# Substitutions in a minibinder for an Fe-S metabolism associated protein

The target was an Fe-S metabolism associated domain-containing protein from Pseudomonadota.

Target sequence: METFSIDYPRVVETFEFLQDWDARYHFITELGEKLENYPDEERIDLYLVPECMSTVYIRAIRGSGGFFTFRGDCDTSTVKGVVAILLAMFNGKTAQEIEEFDADAEFEKLGLFEHLSPSRHVGVYAMVQRVKRQVSAIELTQD

Starting binder: SKEEFLRRFLEQLAEEVKDPEFRRRNKKIYEEQFKNFAKRFRRKGFSEEEIKAFREYLDYLFNQ

Computed backbone of the complex, before any changes:
Amino acid sequence: METFSIDYPRVVETFEFLQDWDARYHFITELGEKLENYPDEERIDLYLVPECMSTVYIRAIRGSGGFFTFRGDCDTSTVKGVVAILLAMFNGKTAQEIEEFDADAEFEKLGLFEHLSPSRHVGVYAMVQRVKRQVSAIELTQD
Amino acid sequence: SKEEFLRRFLEQLAEEVKDPEFRRRNKKIYEEQFKNFAKRFRRKGFSEEEIKAFREYLDYLFNQ
């Protein structure tokens, strides 16, 4: 059983502590480095987020009790860090909690959208939608 | 500030859209995702008239 090591409340606390955006960018990159190696056999269109200019994969995994965990990868270090933050937001939630979760509000709270290009805004929205769609599809196949 | 956010956002958008490959790949994506941009702009305090102007500017940029 894989343990997701990035704690979203800790990410928020760290952002509040680091007021300098150069320091925040470095921290974001470090978060991306903490993502587990993404399996090569899961680098397929099913998990691809095609709206992202970088190559991004996200896979939702339903654990026992109906709590979800995630794998994610990206070929660009800063975007990989954004993937890591996004996955940390959703980690350990039920399908209903994920459906109701306002990731856009959380990125706004972090001030991250103010420092991402328009194409990165599109990518973030697509990643959130992809997470929610995957979770919904998996939940529909449960008895 | 809201004004500084808009200035940087529009500058970056105009730069990205200069590439014909970017325009071809992203025109439909941006059209489908406009509601997300509008939601963000409302949270930043932009008026519906400002959001409409932004939509018209997007259309201009992607159709040049």
């Amino acid at each position: 059983m894989e343990t997701f090591s990035i704690d979203y409340p800790r990410v928020v606390e760290t952002f509040e502590f680091l007021q300098d955006w150069d320091a925040r960018y470095h921290f974001i990159t470090e978060l991306g480095e903490k993502l587990e190696n993404y399996p090569d056999e899961e680098r397929i269109d099913l998990y691809l987020v095609p709206e992202c200019m970088s190559t991004v994969y996200i896979r939702a995994i339903r654990g026992s009790g109906g709590f979800f965990t995630f794998r994610g990868d990206c070929d660009t270090s800063t975007v990989k860090g954004v993937v890591a933050i996004l996955l940390a937001m959703f980690n350990g939630k039920t399908a209903q909690e994920i459906e109701e979760f306002d990731a856009d509000a959380e990125f706004e709270k972090l001030g991250l959208f103010e420092h991402l290009s328009p194409s990165r805004h599109v990518g973030v929205y697509a990643m959130v939608q992809r997470v929610k769609r995957q979770v919904s599809a998996i939940e529909l196949t449960q008895d | 500030s809201k004004e500084e956010f808009l200035r940087r956002f529009l500058e970056q958008l105009a730069e990205e859209v200069k590439d014909p490959e970017f325009r071809r790949r992203n025109k439909k994506i941006y059209e489908e995702q406009f509601k997300n941009f509008a939601k963000r702009f409302r949270r930043k305090g932009f008026s519906e008239e400002e959001i409409k102007a932004f939509r018209e500017y997007l259309d201009y940029l992607f159709n040049q």

Nothing was measured in a lab: the structures and outcomes are all computed predictions.

## 1. Asn36→Thr

Asn36→Thr weakened predicted binding. In the binder's second helix, Asn36 had rested against the target's Tyr125 and made a backbone hydrogen bond to it. Threonine's branched side chain may have suited this helical position poorly, but the variant had no reliable placement to inspect. The starting design remained the running best.

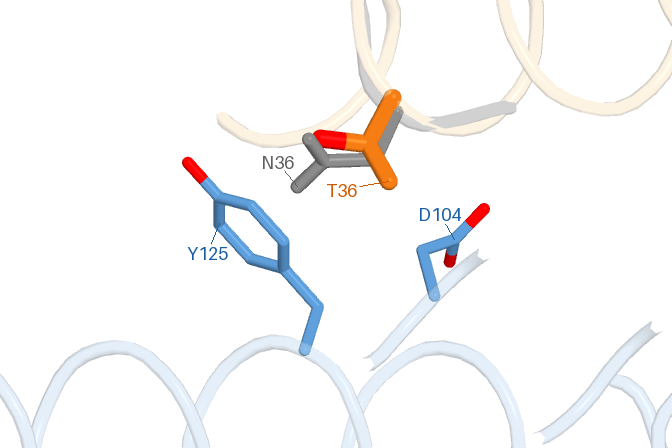
Asn36→Thr near target Asp104 and Tyr125, with the old side chain gray, the new one orange and target residues blue. Each close-up shows one of several predicted models, with close polar atoms joined by dashes; the discussion ignores those that don't recur across predictions.

## 2. Glu32→Arg/Gln33→Phe

For Glu32→Arg/Gln33→Phe, the computed verdict was strongly favorable. Glu32 had made no lasting contact, whereas arginine formed a salt bridge with the target's Glu51. Gln33 had touched target Val122, while phenylalanine lay against Tyr125, Ala126 and Gln129. Charge pairing and broader nonpolar packing could each have helped. Both substitutions were carried forward.

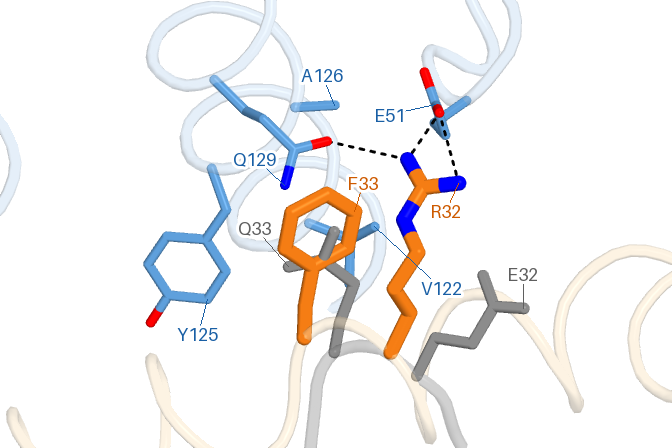
Glu32→Arg/Gln33→Phe with target Glu51, Val122, Tyr125, Ala126 and Gln129.

## 3. Glu16→Ser/Ile29→Tyr

With Glu16→Ser/Ile29→Tyr, predicted binding fell sharply, and the binder could not be placed with confidence. Glu16, in the first helix, had hydrogen-bonded to the target's Ser119, and Ile29 had leaned on target Glu51. Serine may have been too short, or tyrosine too bulky. The pair was dropped.

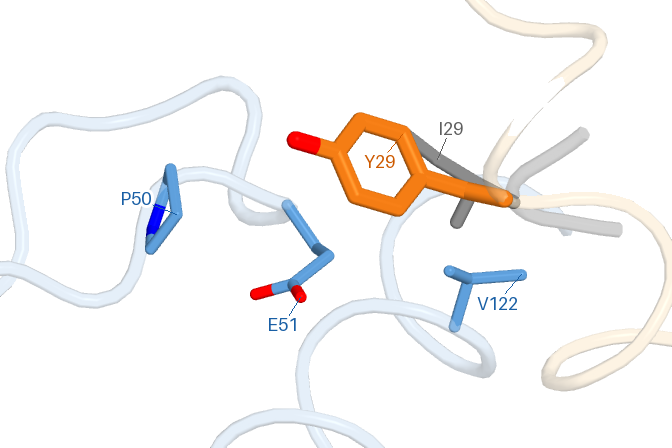
Ile29→Tyr overlaid on the earlier design's pose, near target Pro50, Glu51 and Val122.

## 4. Phe5→Arg/Arg25→Tyr/Phe33→Trp

Phe5→Arg/Arg25→Tyr/Phe33→Trp made a much looser predicted binder, with no dependable pose. Phe5 had covered the target's Glu114 and His121, Arg25 had hydrogen-bonded to the backbone of target Cys52, and Phe33 had sat against target Tyr125. Any of these contacts could have suffered from the changes in charge and size. None of the substitutions was kept.

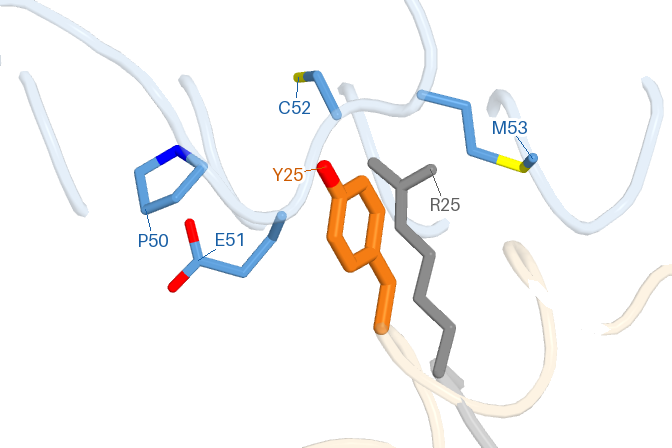
Arg25→Tyr beside target Pro50, Glu51, Cys52 and Met53.

## 5. Phe37→Leu

Following Phe37→Leu, the binder was expected to hold the target less tightly. Phenylalanine had spanned the target's His121, Val122 and Tyr125, but leucine reached only Tyr125. In this design, the smaller side chain apparently left the patch underfilled, and Phe37 stayed.

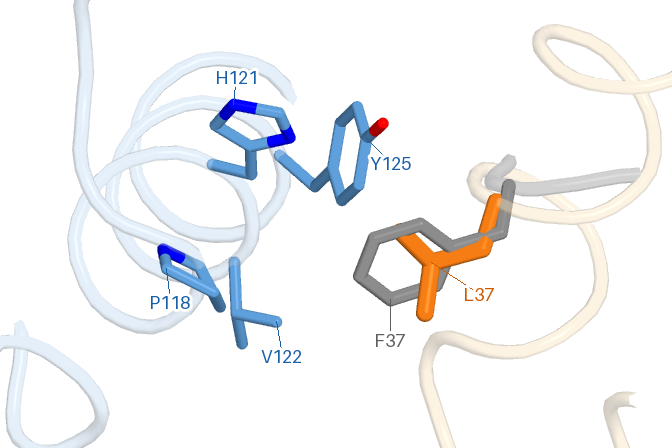
Phe37→Leu with target Pro118, His121, Val122 and Tyr125.

## 6. Tyr30→Phe

Next came Tyr30→Phe, which helped predicted binding. Tyrosine had touched the target's Val122 and hydrogen-bonded to the backbone of Pro118 and Ser119. Phenylalanine, lacking the hydroxyl, packed against all of these, and the binder's Glu16 regained a hydrogen bond to the backbone of target Ser119. A snug nonpolar ring seemed worth more here than the hydroxyl's bonds. This variant became the running best.

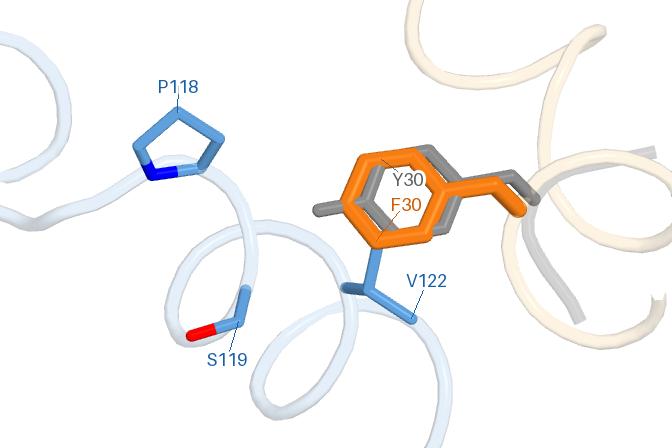
Tyr30→Phe with target Pro118, Ser119 and Val122.

## 7. Arg25→Lys/Leu58→Ile

Arg25→Lys/Leu58→Ile reduced predicted affinity. Lysine preserved arginine's contacts with the target's Met53 and Cys52 backbone, and added a hydrogen bond to the Pro50 backbone. Position 58, in the binder's third helix, had no persistent target contact either way. Binder Lys44 lost its salt bridge to target Glu108, but the contacts offered no clear explanation. The pair was set aside.

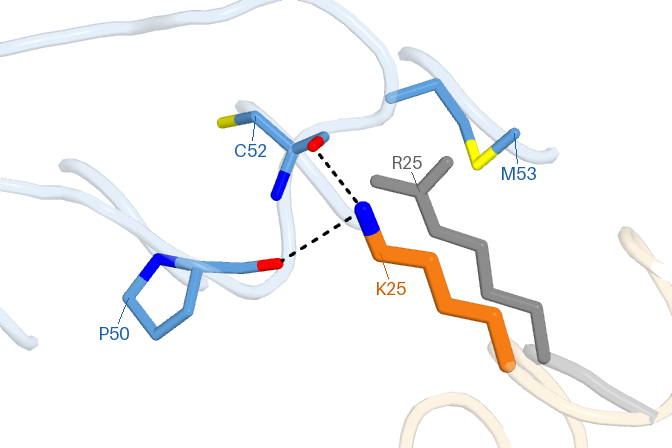
Arg25→Lys with target Pro50, Cys52 and Met53.

## 8. Arg25→Lys

Tested alone, Arg25→Lys was predicted to be unfavorable. Lysine still touched the target's Met53, but this time lost the hydrogen bond to the Cys52 backbone. Since both lysine variants fared worse, with or without that bond, arginine's broad guanidinium group may simply have fitted this loop better. Arg25 was retained.

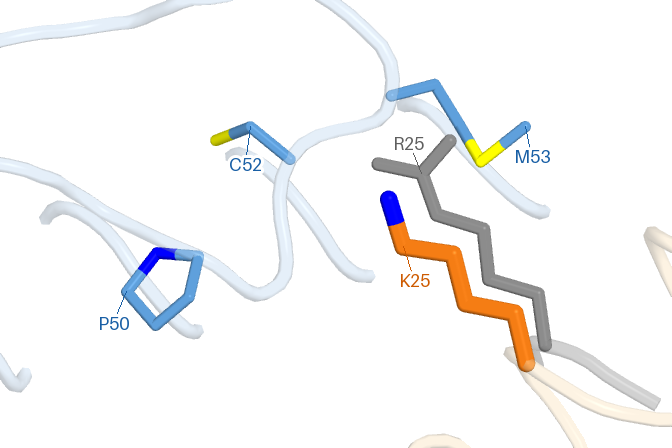
Arg25→Lys on its own, beside target Pro50, Cys52 and Met53.

## 9. Phe9→Trp/Lys39→Arg

With Phe9→Trp/Lys39→Arg, modelled binding weakened greatly. Phe9 had contacted the target's Pro118 and His121, whereas tryptophan kept only Pro118. Lys39's salt bridge to target Asp102 gave way to a glancing contact from arginine. The binder's Phe30 also left target Pro118 and Ser119, while its Ile29 met target Tyr125 and Ala126, suggesting that the larger side chains had shifted the interface. Neither was kept.

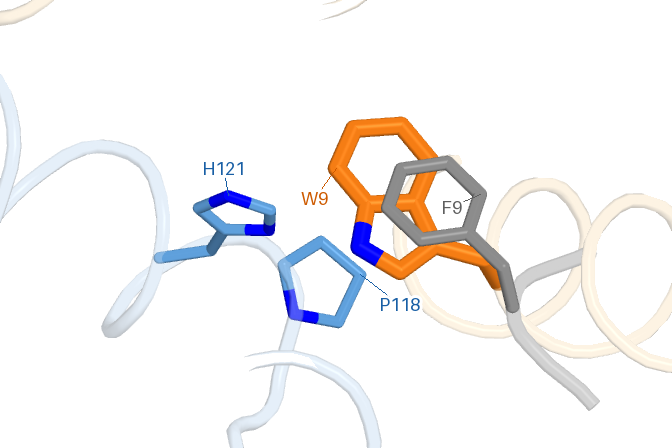
Phe9→Trp with target Pro118 and His121.

## 10. Phe9→Gln/Arg32→Tyr/Phe37→Leu

Phe9→Gln/Arg32→Tyr/Phe37→Leu gave a far looser predicted binder whose position was uncertain. It removed aromatic rings that had flanked the target's His121, along with the positive charge paired with target Glu51. Those losses may have added up, though their shares were unknown. The running best was unchanged.

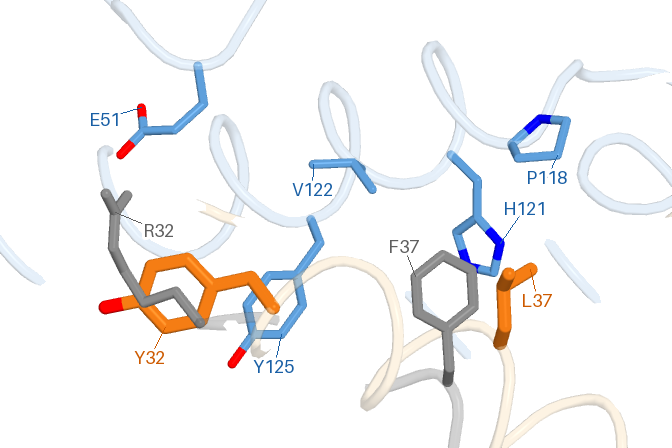
Phe37→Leu and Arg32→Tyr with target Glu51, Pro118, His121, Val122 and Tyr125.

## 11. Phe30→Thr/Phe37→Met

After Phe30→Thr/Phe37→Met, the binder was expected to bind much less tightly, and no trustworthy pose emerged. The original rings had together covered a target surface running from Pro118 to Tyr125. A small polar threonine and a flexible methionine probably could not fill the same space. Both phenylalanines stayed.

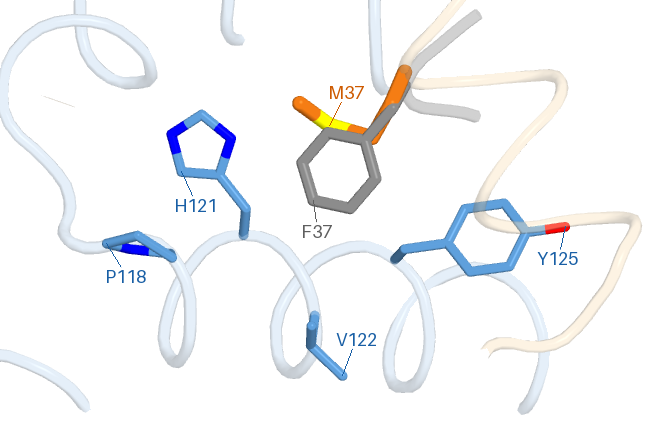
Phe37→Met with target Pro118, His121, Val122 and Tyr125.

## 12. Ser1→Asn/Arg40→His

Then came Ser1→Asn/Arg40→His, which improved predicted binding. Neither residue at the binder's N-terminus engaged the target steadily. Arg40 had formed a salt bridge with target Glu108 and contacted Phe113, His121 and Tyr125. Histidine hydrogen-bonded to Glu108 and nestled against it and Phe113. Binder Arg43 also settled against target Glu108, while binder Lys44 lost its salt bridge there. The compact ring may have fitted better, but it was not tested alone. Both substitutions were carried forward.

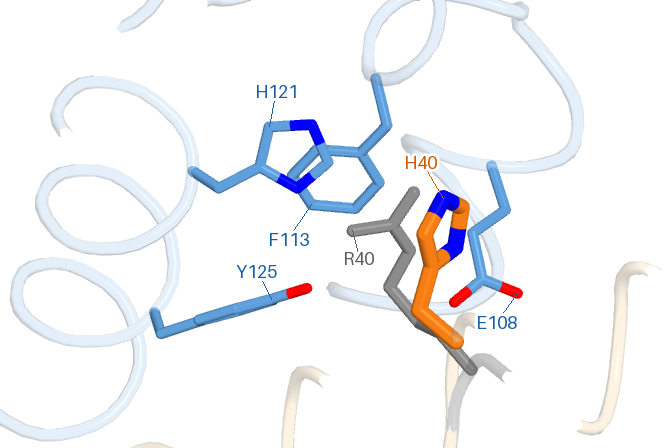
Arg40→His with target Glu108, Phe113, His121 and Tyr125.

## 13. Gln12→Gly/Phe37→Leu/Leu58→Ile

Gln12→Gly/Phe37→Leu/Leu58→Ile strengthened predicted binding. Glycine only grazed the target's Pro118, where glutamine had packed, and position 58 remained without steady contact. Unlike in variant 5, Leu37 reached His121 and Val122 as well as Tyr125 on the target. The binder's Phe33 and His40 gained contacts with target Val122 and His121, respectively. Leucine's fit therefore seemed to depend on its surroundings, although no single substitution could be credited. All three joined the running best.

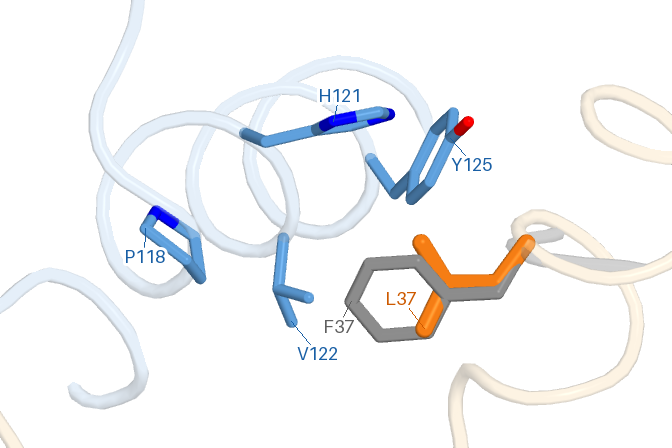
Phe37→Leu among target Pro118, His121, Val122 and Tyr125.

## 14. Gly12→Tyr/Ile29→Leu/Phe33→Asp

For Gly12→Tyr/Ile29→Leu/Phe33→Asp, the prediction was strongly unfavorable, with no convincing bound arrangement. Aspartate put a negative charge where Phe33 had covered the target's Val122, Tyr125, Ala126 and Gln129, probably a poor match for that largely nonpolar patch. Added bulk near target Pro118 and altered branching beside target Glu51 could also have mattered. The variant was discarded.

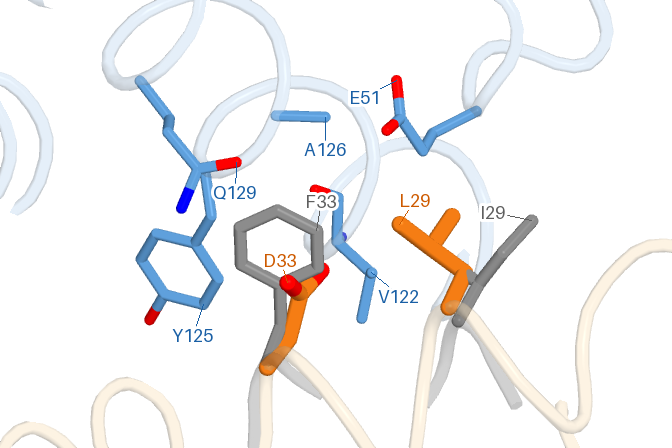
Phe33→Asp and Ile29→Leu overlaid on the earlier design's pose, with target Glu51, Val122, Tyr125, Ala126 and Gln129.

## 15. Phe9→Tyr/Leu37→Glu

With Phe9→Tyr/Leu37→Glu, predicted binding weakened. Tyrosine kept phenylalanine's contacts with the target's Pro118 and His121. Glutamate hydrogen-bonded to target His121 and Tyr125 but lost leucine's contact with Val122, and binder His40 came away from target His121. The new bonds may not have repaid the cost of burying a charge. Neither substitution was adopted.

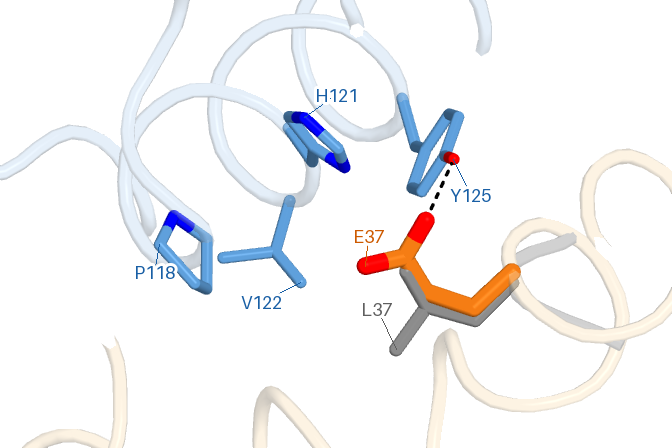
Leu37→Glu with target Pro118, His121, Val122 and Tyr125.

## 16. Glu16→Tyr/Phe30→Val

Glu16→Tyr/Phe30→Val made the binder much looser in the prediction and left its placement unresolved. Glu16 had hydrogen-bonded to the side chain and backbone of the target's Ser119, and Phe30 had packed against target Pro118, Ser119 and Val122. Tyrosine probably could not reproduce those bonds, and valine offered much less surface. The pair was dropped.

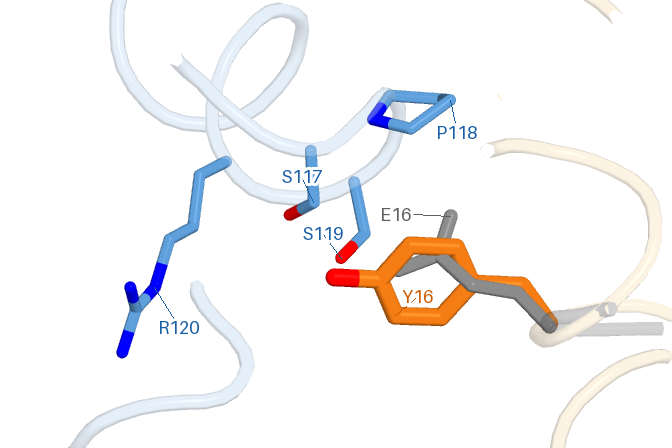
Glu16→Tyr overlaid on the earlier design's pose, near target Ser117, Pro118, Ser119 and Arg120.

## What the predictions favored

The best design was variant 13, with a confidently modelled interface and far better predicted binding than the start. It carried Ser1→Asn/Gln12→Gly/Tyr30→Phe/Glu32→Arg/Gln33→Phe/Phe37→Leu/Arg40→His/Leu58→Ile.

Final binder: NKEEFLRRFLEGLAEEVKDPEFRRRNKKIFERFFKNLAKHFRRKGFSEEEIKAFREYIDYLFNQ

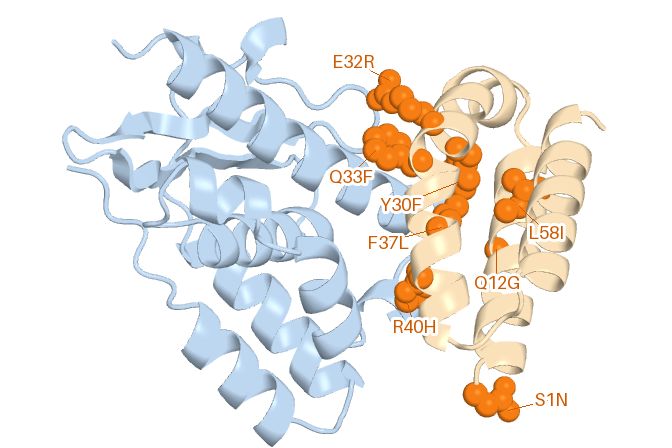
The final complex, with the target pale blue, the binder pale orange and side chains that differ from the start as orange spheres.

The predictions favored nonpolar cover for the target helix bearing Pro118, His121, Val122 and Tyr125. The binder supplied it with phenylalanines at 5, 9, 30 and 33, plus Leu13 and Leu37. Phenylalanine at 30 was the only gain isolated to one substitution, and leucine at 37 was favored only in combination with other changes.

Around that core, the models favored matched polar partners. Binder Glu16 hydrogen-bonded to target Ser119, binder Arg25 to the loop backbone at target Pro50 and Cys52, and binder Asn36 to target Asp104 and Tyr125. The binder's Arg32, Lys39, His40, Arg43 and Lys44 met the target's acidic Glu51, Asp102, Glu108 and Glu114.

The clearest things to avoid were threonine at binder position 36 and lysine at 25, each predicted to weaken binding alone. Variants with charged or small polar residues in the nonpolar core, tryptophan at 9 or 33, or a replacement for Glu16 also fared worse, though always alongside other substitutions.